# Substitutions in a nanobody designed against a nucleoside diphosphate kinase

The target was a bacterial nucleoside diphosphate kinase.

Target sequence: MERTLFLIKPDAVSKKIAGKIIDILEKNDLHIAEMKMLRLDTETAEKFYKEHKNKKFYHKLIKYVTSGPIIAMVLEGEDAIKRARKIIGSTDPKKAEPGTIRNLFGTDRTYNAVHASDSPESAEYEINIIFNNNENN

Starting nanobody, numbered sequentially rather than by an antibody scheme: EVQLVESGGGLVQPGGSLTLSCAASGFAFKDYLNAWYRQAPGKKRELVAFILPDGFTIYMDSVKGRFTISRDNAKNSVYLQMNSLRAEDTAVYYCAALNFEPLKASWGQGTLVTVSS

All structures and effects on binding were computed, and are best read as plausible estimates rather than measurements.

## Trial 1. Leucine 98 to tyrosine

The predicted outcome of changing leucine 98 to tyrosine was a large loss of binding relative to the starting design, which remained the incumbent, or best design so far. Leu98, in the binder's CDR3 loop, had rested on target Gly99, whereas the variant could not be placed reliably. Glycine lets a partner approach the backbone closely, so there may have been little room for a long, hydroxyl-tipped ring.

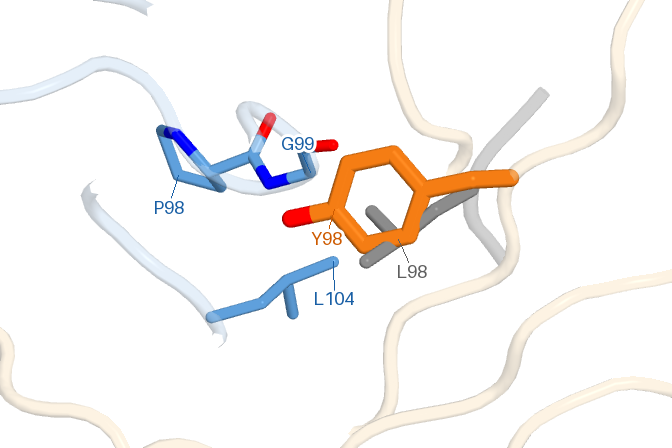
Leucine 98 to tyrosine, overlaid on the incumbent's pose, with the old side chain gray, the new one orange and target Pro98, Gly99 and Leu104 blue. Only one of the repeated predictions is pictured each time, with dashes for its possible hydrogen bonds; the text follows the consensus of the predictions, so the two can differ.

## Trial 2. Aspartate 54 to proline and alanine 105 to lysine

Following the substitutions of aspartate 54 to proline and alanine 105 to lysine, the modelled complex was far less stable, and the incumbent stood. Asp54 in CDR2 had formed a salt bridge with target Lys20, while Ala105 in CDR3 had only grazed target Pro98. No dependable binding geometry emerged. Proline removed a charge and restricted the backbone, and lysine added bulk and charge, so either could have been responsible.

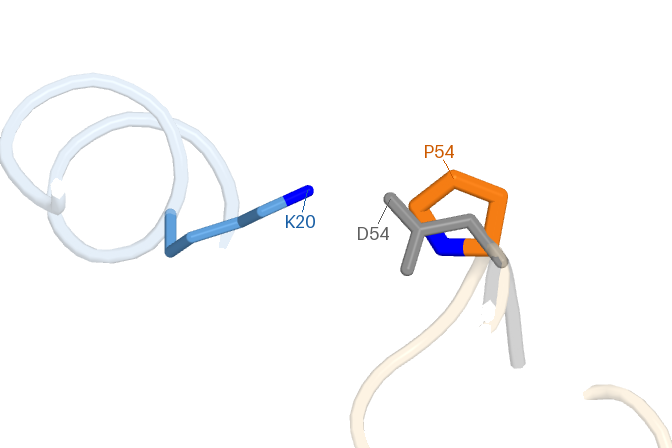
Aspartate 54 to proline, overlaid on the incumbent's pose beside target Lys20.

## Trial 3. Leucine 33 to serine and phenylalanine 50 to glutamate

When introduced together, leucine 33 to serine and phenylalanine 50 to glutamate severely impaired predicted binding, and neither was kept. Leu33 in CDR1 had touched target Leu104, and Phe50 in CDR2 had covered target Leu104 and Phe105. The variant's position was uncertain. Burying a carboxylate against this hydrophobic patch would probably be costly, although its effect was not separated from that of the serine.

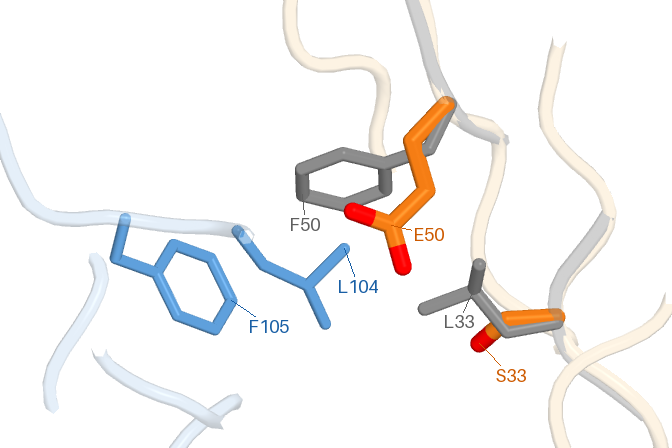
Leucine 33 to serine and phenylalanine 50 to glutamate, overlaid on the incumbent's pose beside target Leu104 and Phe105.

## Trial 4. Phenylalanine 50 to tyrosine and isoleucine 58 to leucine

The computed result of changing phenylalanine 50 to tyrosine and isoleucine 58 to leucine was a loss of binding, leaving the incumbent in place. Both original CDR2 residues had lain against target Phe105, and the variant's contacts could not be assigned with confidence. An added hydroxyl and a shifted methyl branch are modest changes, which suggested that this patch was sensitive to polarity or shape.

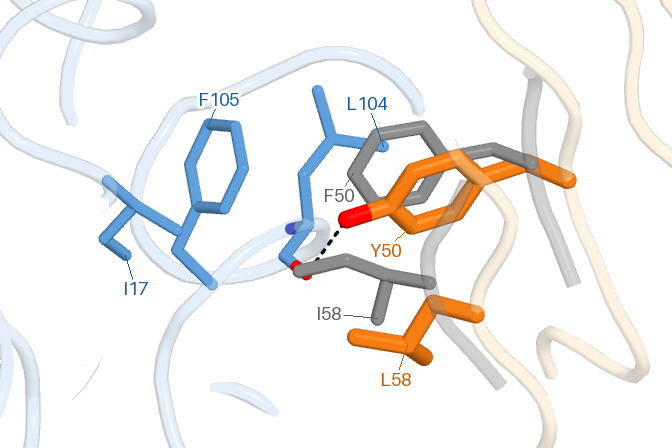
Phenylalanine 50 to tyrosine and isoleucine 58 to leucine, with target Ile17, Leu104 and Phe105.

## Trial 5. Leucine 98 to phenylalanine

Following the substitution of leucine 98 to phenylalanine, the complex was predicted to be about equally stable, and leucine was retained. The ring preserved this CDR3 position's contact with target Gly99 and also reached target Pro98, without evident benefit. Since an aromatic ring was tolerated, the hydroxyl became the likelier cause of the loss in trial 1.

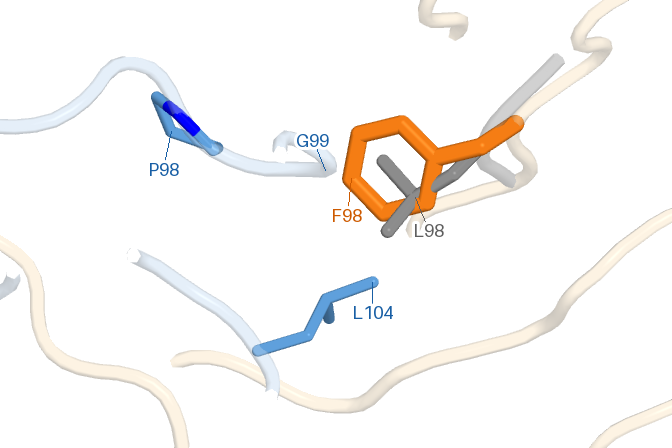
Leucine 98 to phenylalanine, with target Pro98, Gly99 and Leu104.

## Trial 6. Phenylalanine 56 to glutamate and phenylalanine 100 to valine

Introduced as a pair, phenylalanine 56 to glutamate and phenylalanine 100 to valine greatly weakened predicted binding and were dropped. Phe56 in CDR2 had leaned on target Ile17 and Lys20. Phe100 in CDR3 had met target Ile24, with its backbone hydrogen-bonded to target Asn28. The variant had no convincing placement, plausibly because two loops lost nonpolar surface at once.

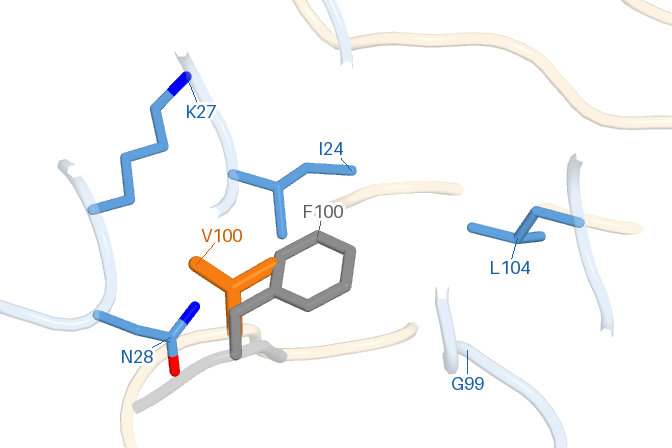
Phenylalanine 100 to valine, overlaid on the incumbent's pose among target Ile24, Lys27, Asn28, Gly99 and Leu104.

## Trial 7. Phenylalanine 50 to asparagine

The predicted outcome of changing phenylalanine 50 to asparagine was a loss of binding, so the incumbent stayed. The ring had spanned target Leu104 and Phe105, and no trustworthy arrangement was found for its replacement. This single substitution isolated the value of binder Phe50: a small, polar amide presumably made a poor cover for two hydrophobic side chains.

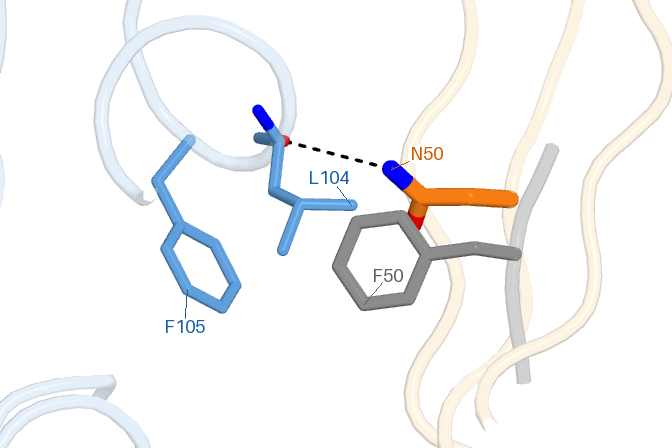
Phenylalanine 50 to asparagine, with target Leu104 and Phe105.

## Trial 8. Phenylalanine 56 to tryptophan and leucine 103 to arginine

After the substitutions of phenylalanine 56 to tryptophan and leucine 103 to arginine, the modelled complex was much less stable, and both were discarded. Binder Phe56 had contacted target Ile17 and Lys20, and Leu103 in CDR3 had lain along target Lys86. The new interface was unresolved. Arginine may have been repelled by Lys86, or the larger indole may have fitted poorly.

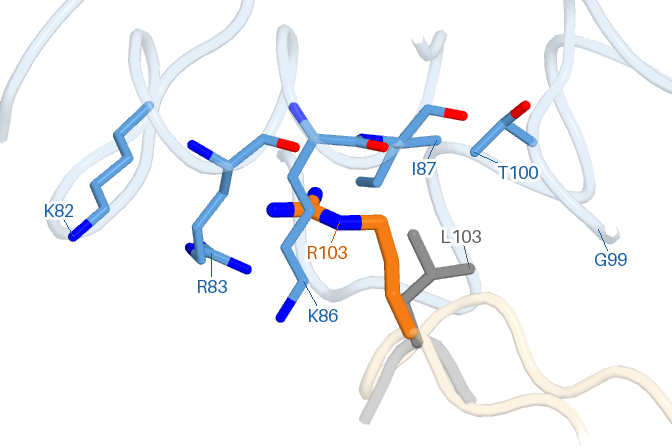
Leucine 103 to arginine, overlaid on the incumbent's pose among target Lys82, Arg83, Lys86, Ile87, Gly99 and Thr100.

## Trial 9. Isoleucine 58 to methionine

When introduced into the binder, isoleucine 58 to methionine greatly improved predicted binding, and the variant became the incumbent. Both side chains rested on target Phe105, while binder framework residue Tyr37 lost its hydrogen bond to the backbone of target Gly99. These contacts did not explain the gain, although a flexible, unbranched side chain may have settled more easily into the available space.

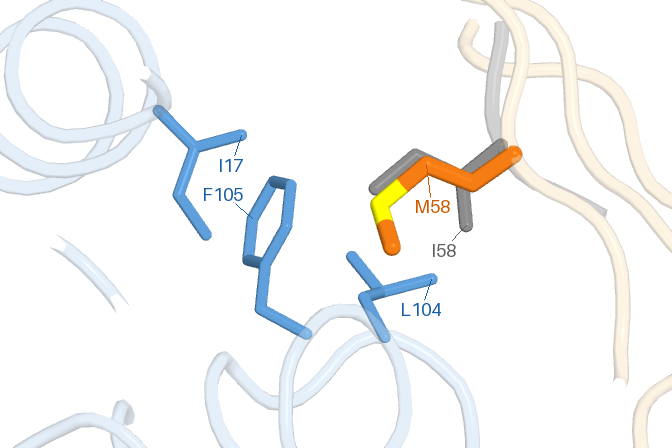
Isoleucine 58 to methionine, with target Ile17, Leu104 and Phe105.

## Trial 10. Aspartate 54 to tryptophan and phenylalanine 100 to histidine

The computed outcome of changing aspartate 54 to tryptophan and phenylalanine 100 to histidine was a large loss of binding, and the Met58 incumbent stood. Binder Asp54 had paired with target Lys20, while binder Phe100 had bridged target Ile24 and Leu104 and made a backbone hydrogen bond to Asn28. The variant could not be positioned securely. Removal of the salt bridge, the bulk of tryptophan or the smaller, more polar histidine ring could each have contributed.

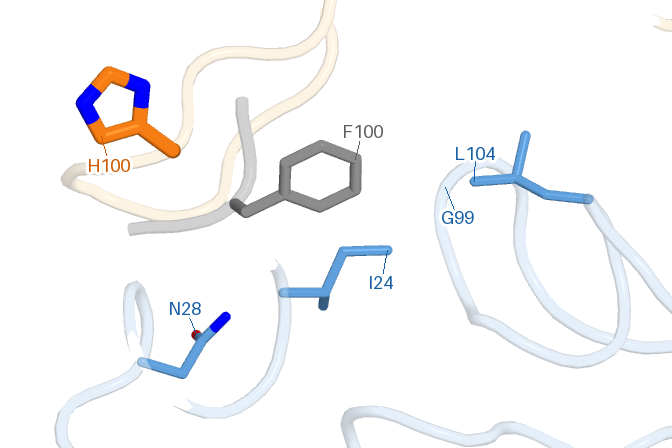
Phenylalanine 100 to histidine, overlaid on the incumbent's pose among target Ile24, Asn28, Gly99 and Leu104.

## Trial 11. Leucine 33 to glycine and phenylalanine 50 to histidine

Following the substitutions of leucine 33 to glycine and phenylalanine 50 to histidine, the predicted complex was more stable, and both entered the incumbent. Gly33 gave up the contact with target Leu104, but His50 still covered target Leu104 and Phe105. Elsewhere in the binder, Tyr37 regained its hydrogen bond to target Gly99, Leu52 reached target Phe105, and the Leu103 backbone hydrogen-bonded to target Asn28. Removing the leucine side chain may have let the loops settle differently, though neither substitution was tested alone.

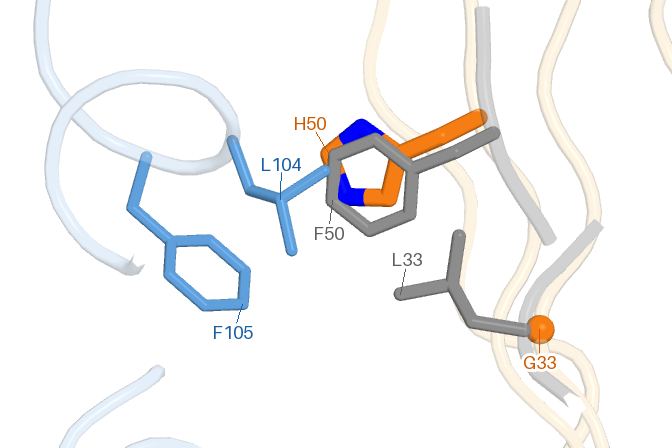
Leucine 33 to glycine and phenylalanine 50 to histidine, with target Leu104 and Phe105.

## Trial 12. Histidine 50 to phenylalanine and glutamate 101 to glycine

Made together, histidine 50 to phenylalanine and glutamate 101 to glycine improved predicted binding, and both were carried forward. The restored Phe50 covered target Leu104 and Phe105 as histidine had, although binder Leu52 lost its contact with the latter. In CDR3, Glu101 had lain against target Lys27, whereas Gly101 merely brushed Lys27 and Asn28. In the starting design, the glutamate had also been close to the like charge of target Asp29. The gain could therefore have reflected less repulsion, a more hydrophobic ring, or both.

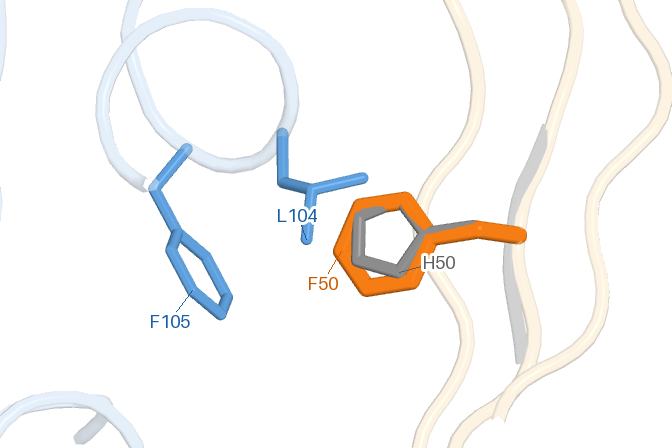
Histidine 50 to phenylalanine, with target Leu104 and Phe105.

## Trial 13. Phenylalanine 29 to leucine and methionine 58 to glutamate

Changing phenylalanine 29 to leucine and methionine 58 to glutamate produced no real change in predicted binding, so the incumbent was retained. Position 29 in CDR1 made no persistent target contact with either side chain. Binder Glu58 lost methionine's packing against target Phe105 and only skimmed target Lys15. The contacts left this tolerance unexplained, but it cautioned against attributing the gain in trial 9 to hydrophobicity alone.

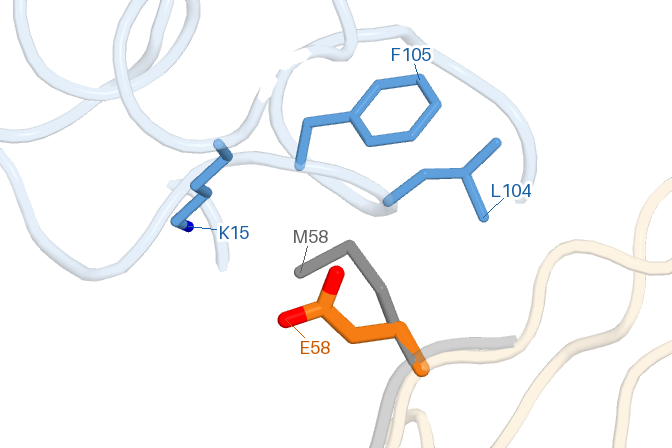
Methionine 58 to glutamate, with target Lys15, Leu104 and Phe105.

## Trial 14. Phenylalanine 56 to aspartate

Following the substitution of phenylalanine 56 to aspartate, the modelled complex was less stable, and phenylalanine was kept. Binder Asp56 still touched target Lys20 and added a salt bridge to it, but the contact with target Ile17 disappeared. The ion pair apparently failed to repay the lost nonpolar packing, perhaps because that lysine already had a partner in binder Asp54.

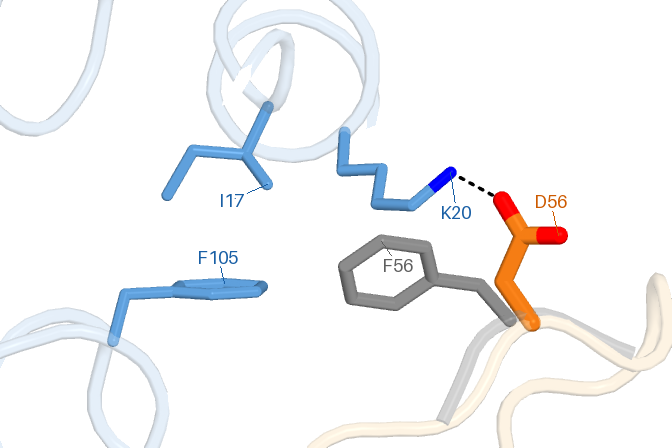
Phenylalanine 56 to aspartate, with target Ile17, Lys20 and Phe105.

## Trial 15. Phenylalanine 100 to glutamine and glycine 101 to arginine

When introduced into CDR3, phenylalanine 100 to glutamine and glycine 101 to arginine impaired predicted binding, and the incumbent stood. Gln100 preserved the backbone hydrogen bond to target Asn28 and added a hydrogen bond to target Lys27, but lost the packing against target Ile24 and Leu104. Arg101 hydrogen-bonded to the backbone of target Lys27 and formed a salt bridge with target Asp29. Polar groups must shed water to pair, so these additions may have been worth less than the lost ring.

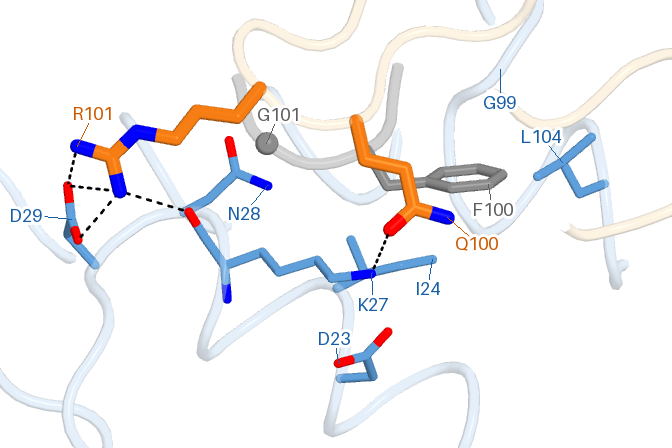
Phenylalanine 100 to glutamine and glycine 101 to arginine, with target residues including Ile24, Lys27, Asn28, Asp29 and Leu104.

## What the predictions favored

The best design came from trial 12 and was predicted to bind far better than the starting nanobody. It carried leucine 33 to glycine, isoleucine 58 to methionine and glutamate 101 to glycine.

Final sequence: EVQLVESGGGLVQPGGSLTLSCAASGFAFKDYGNAWYRQAPGKKRELVAFILPDGFTMYMDSVKGRFTISRDNAKNSVYLQMNSLRAEDTAVYYCAALNFGPLKASWGQGTLVTVSS

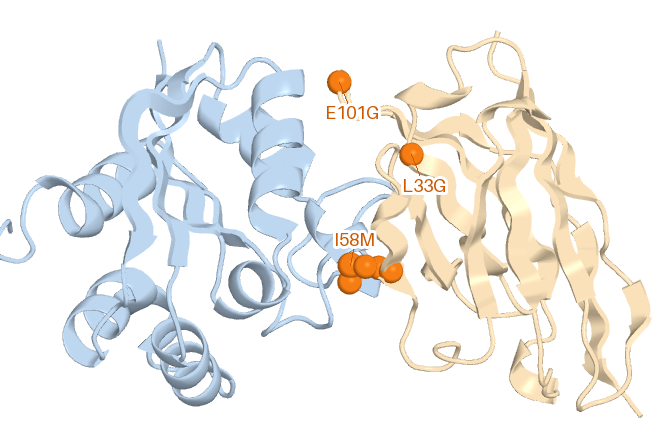
The final complex, with the target pale blue, the binder pale orange and side chains that differ from the start as orange spheres.

The predictions favored a largely hydrophobic binding face built around three phenylalanines: Phe50 on target Leu104 and Phe105, Phe56 on target Ile17 and Lys20, and Phe100 on target Ile24 and Leu104. Beside these helical surfaces, binder Tyr37, Leu98, Leu103 and Trp107 gathered around the target loop from Pro98 to Thr100, while binder Leu47 and Leu52 met target Leu104 and Lys20, respectively. Polar support came from the Asp54 salt bridge to target Lys20, the Tyr37 hydrogen bonds to target Gly99 and Asn103, and CDR3 backbone hydrogen bonds to target Asn28.

At binder position 58, methionine was strongly preferred to isoleucine, although glutamate was tolerated in a later paired substitution. Position 98 accepted leucine or phenylalanine, and glycines at 33 and 101 were favored in combination. The predictions argued against tyrosine at 98 and, less certainly, against removing Asp54 or placing arginine at 103. Most consistently, they disfavored exchanging the three phenylalanine rings for acidic or amide side chains, even where new hydrogen bonds or salt bridges formed.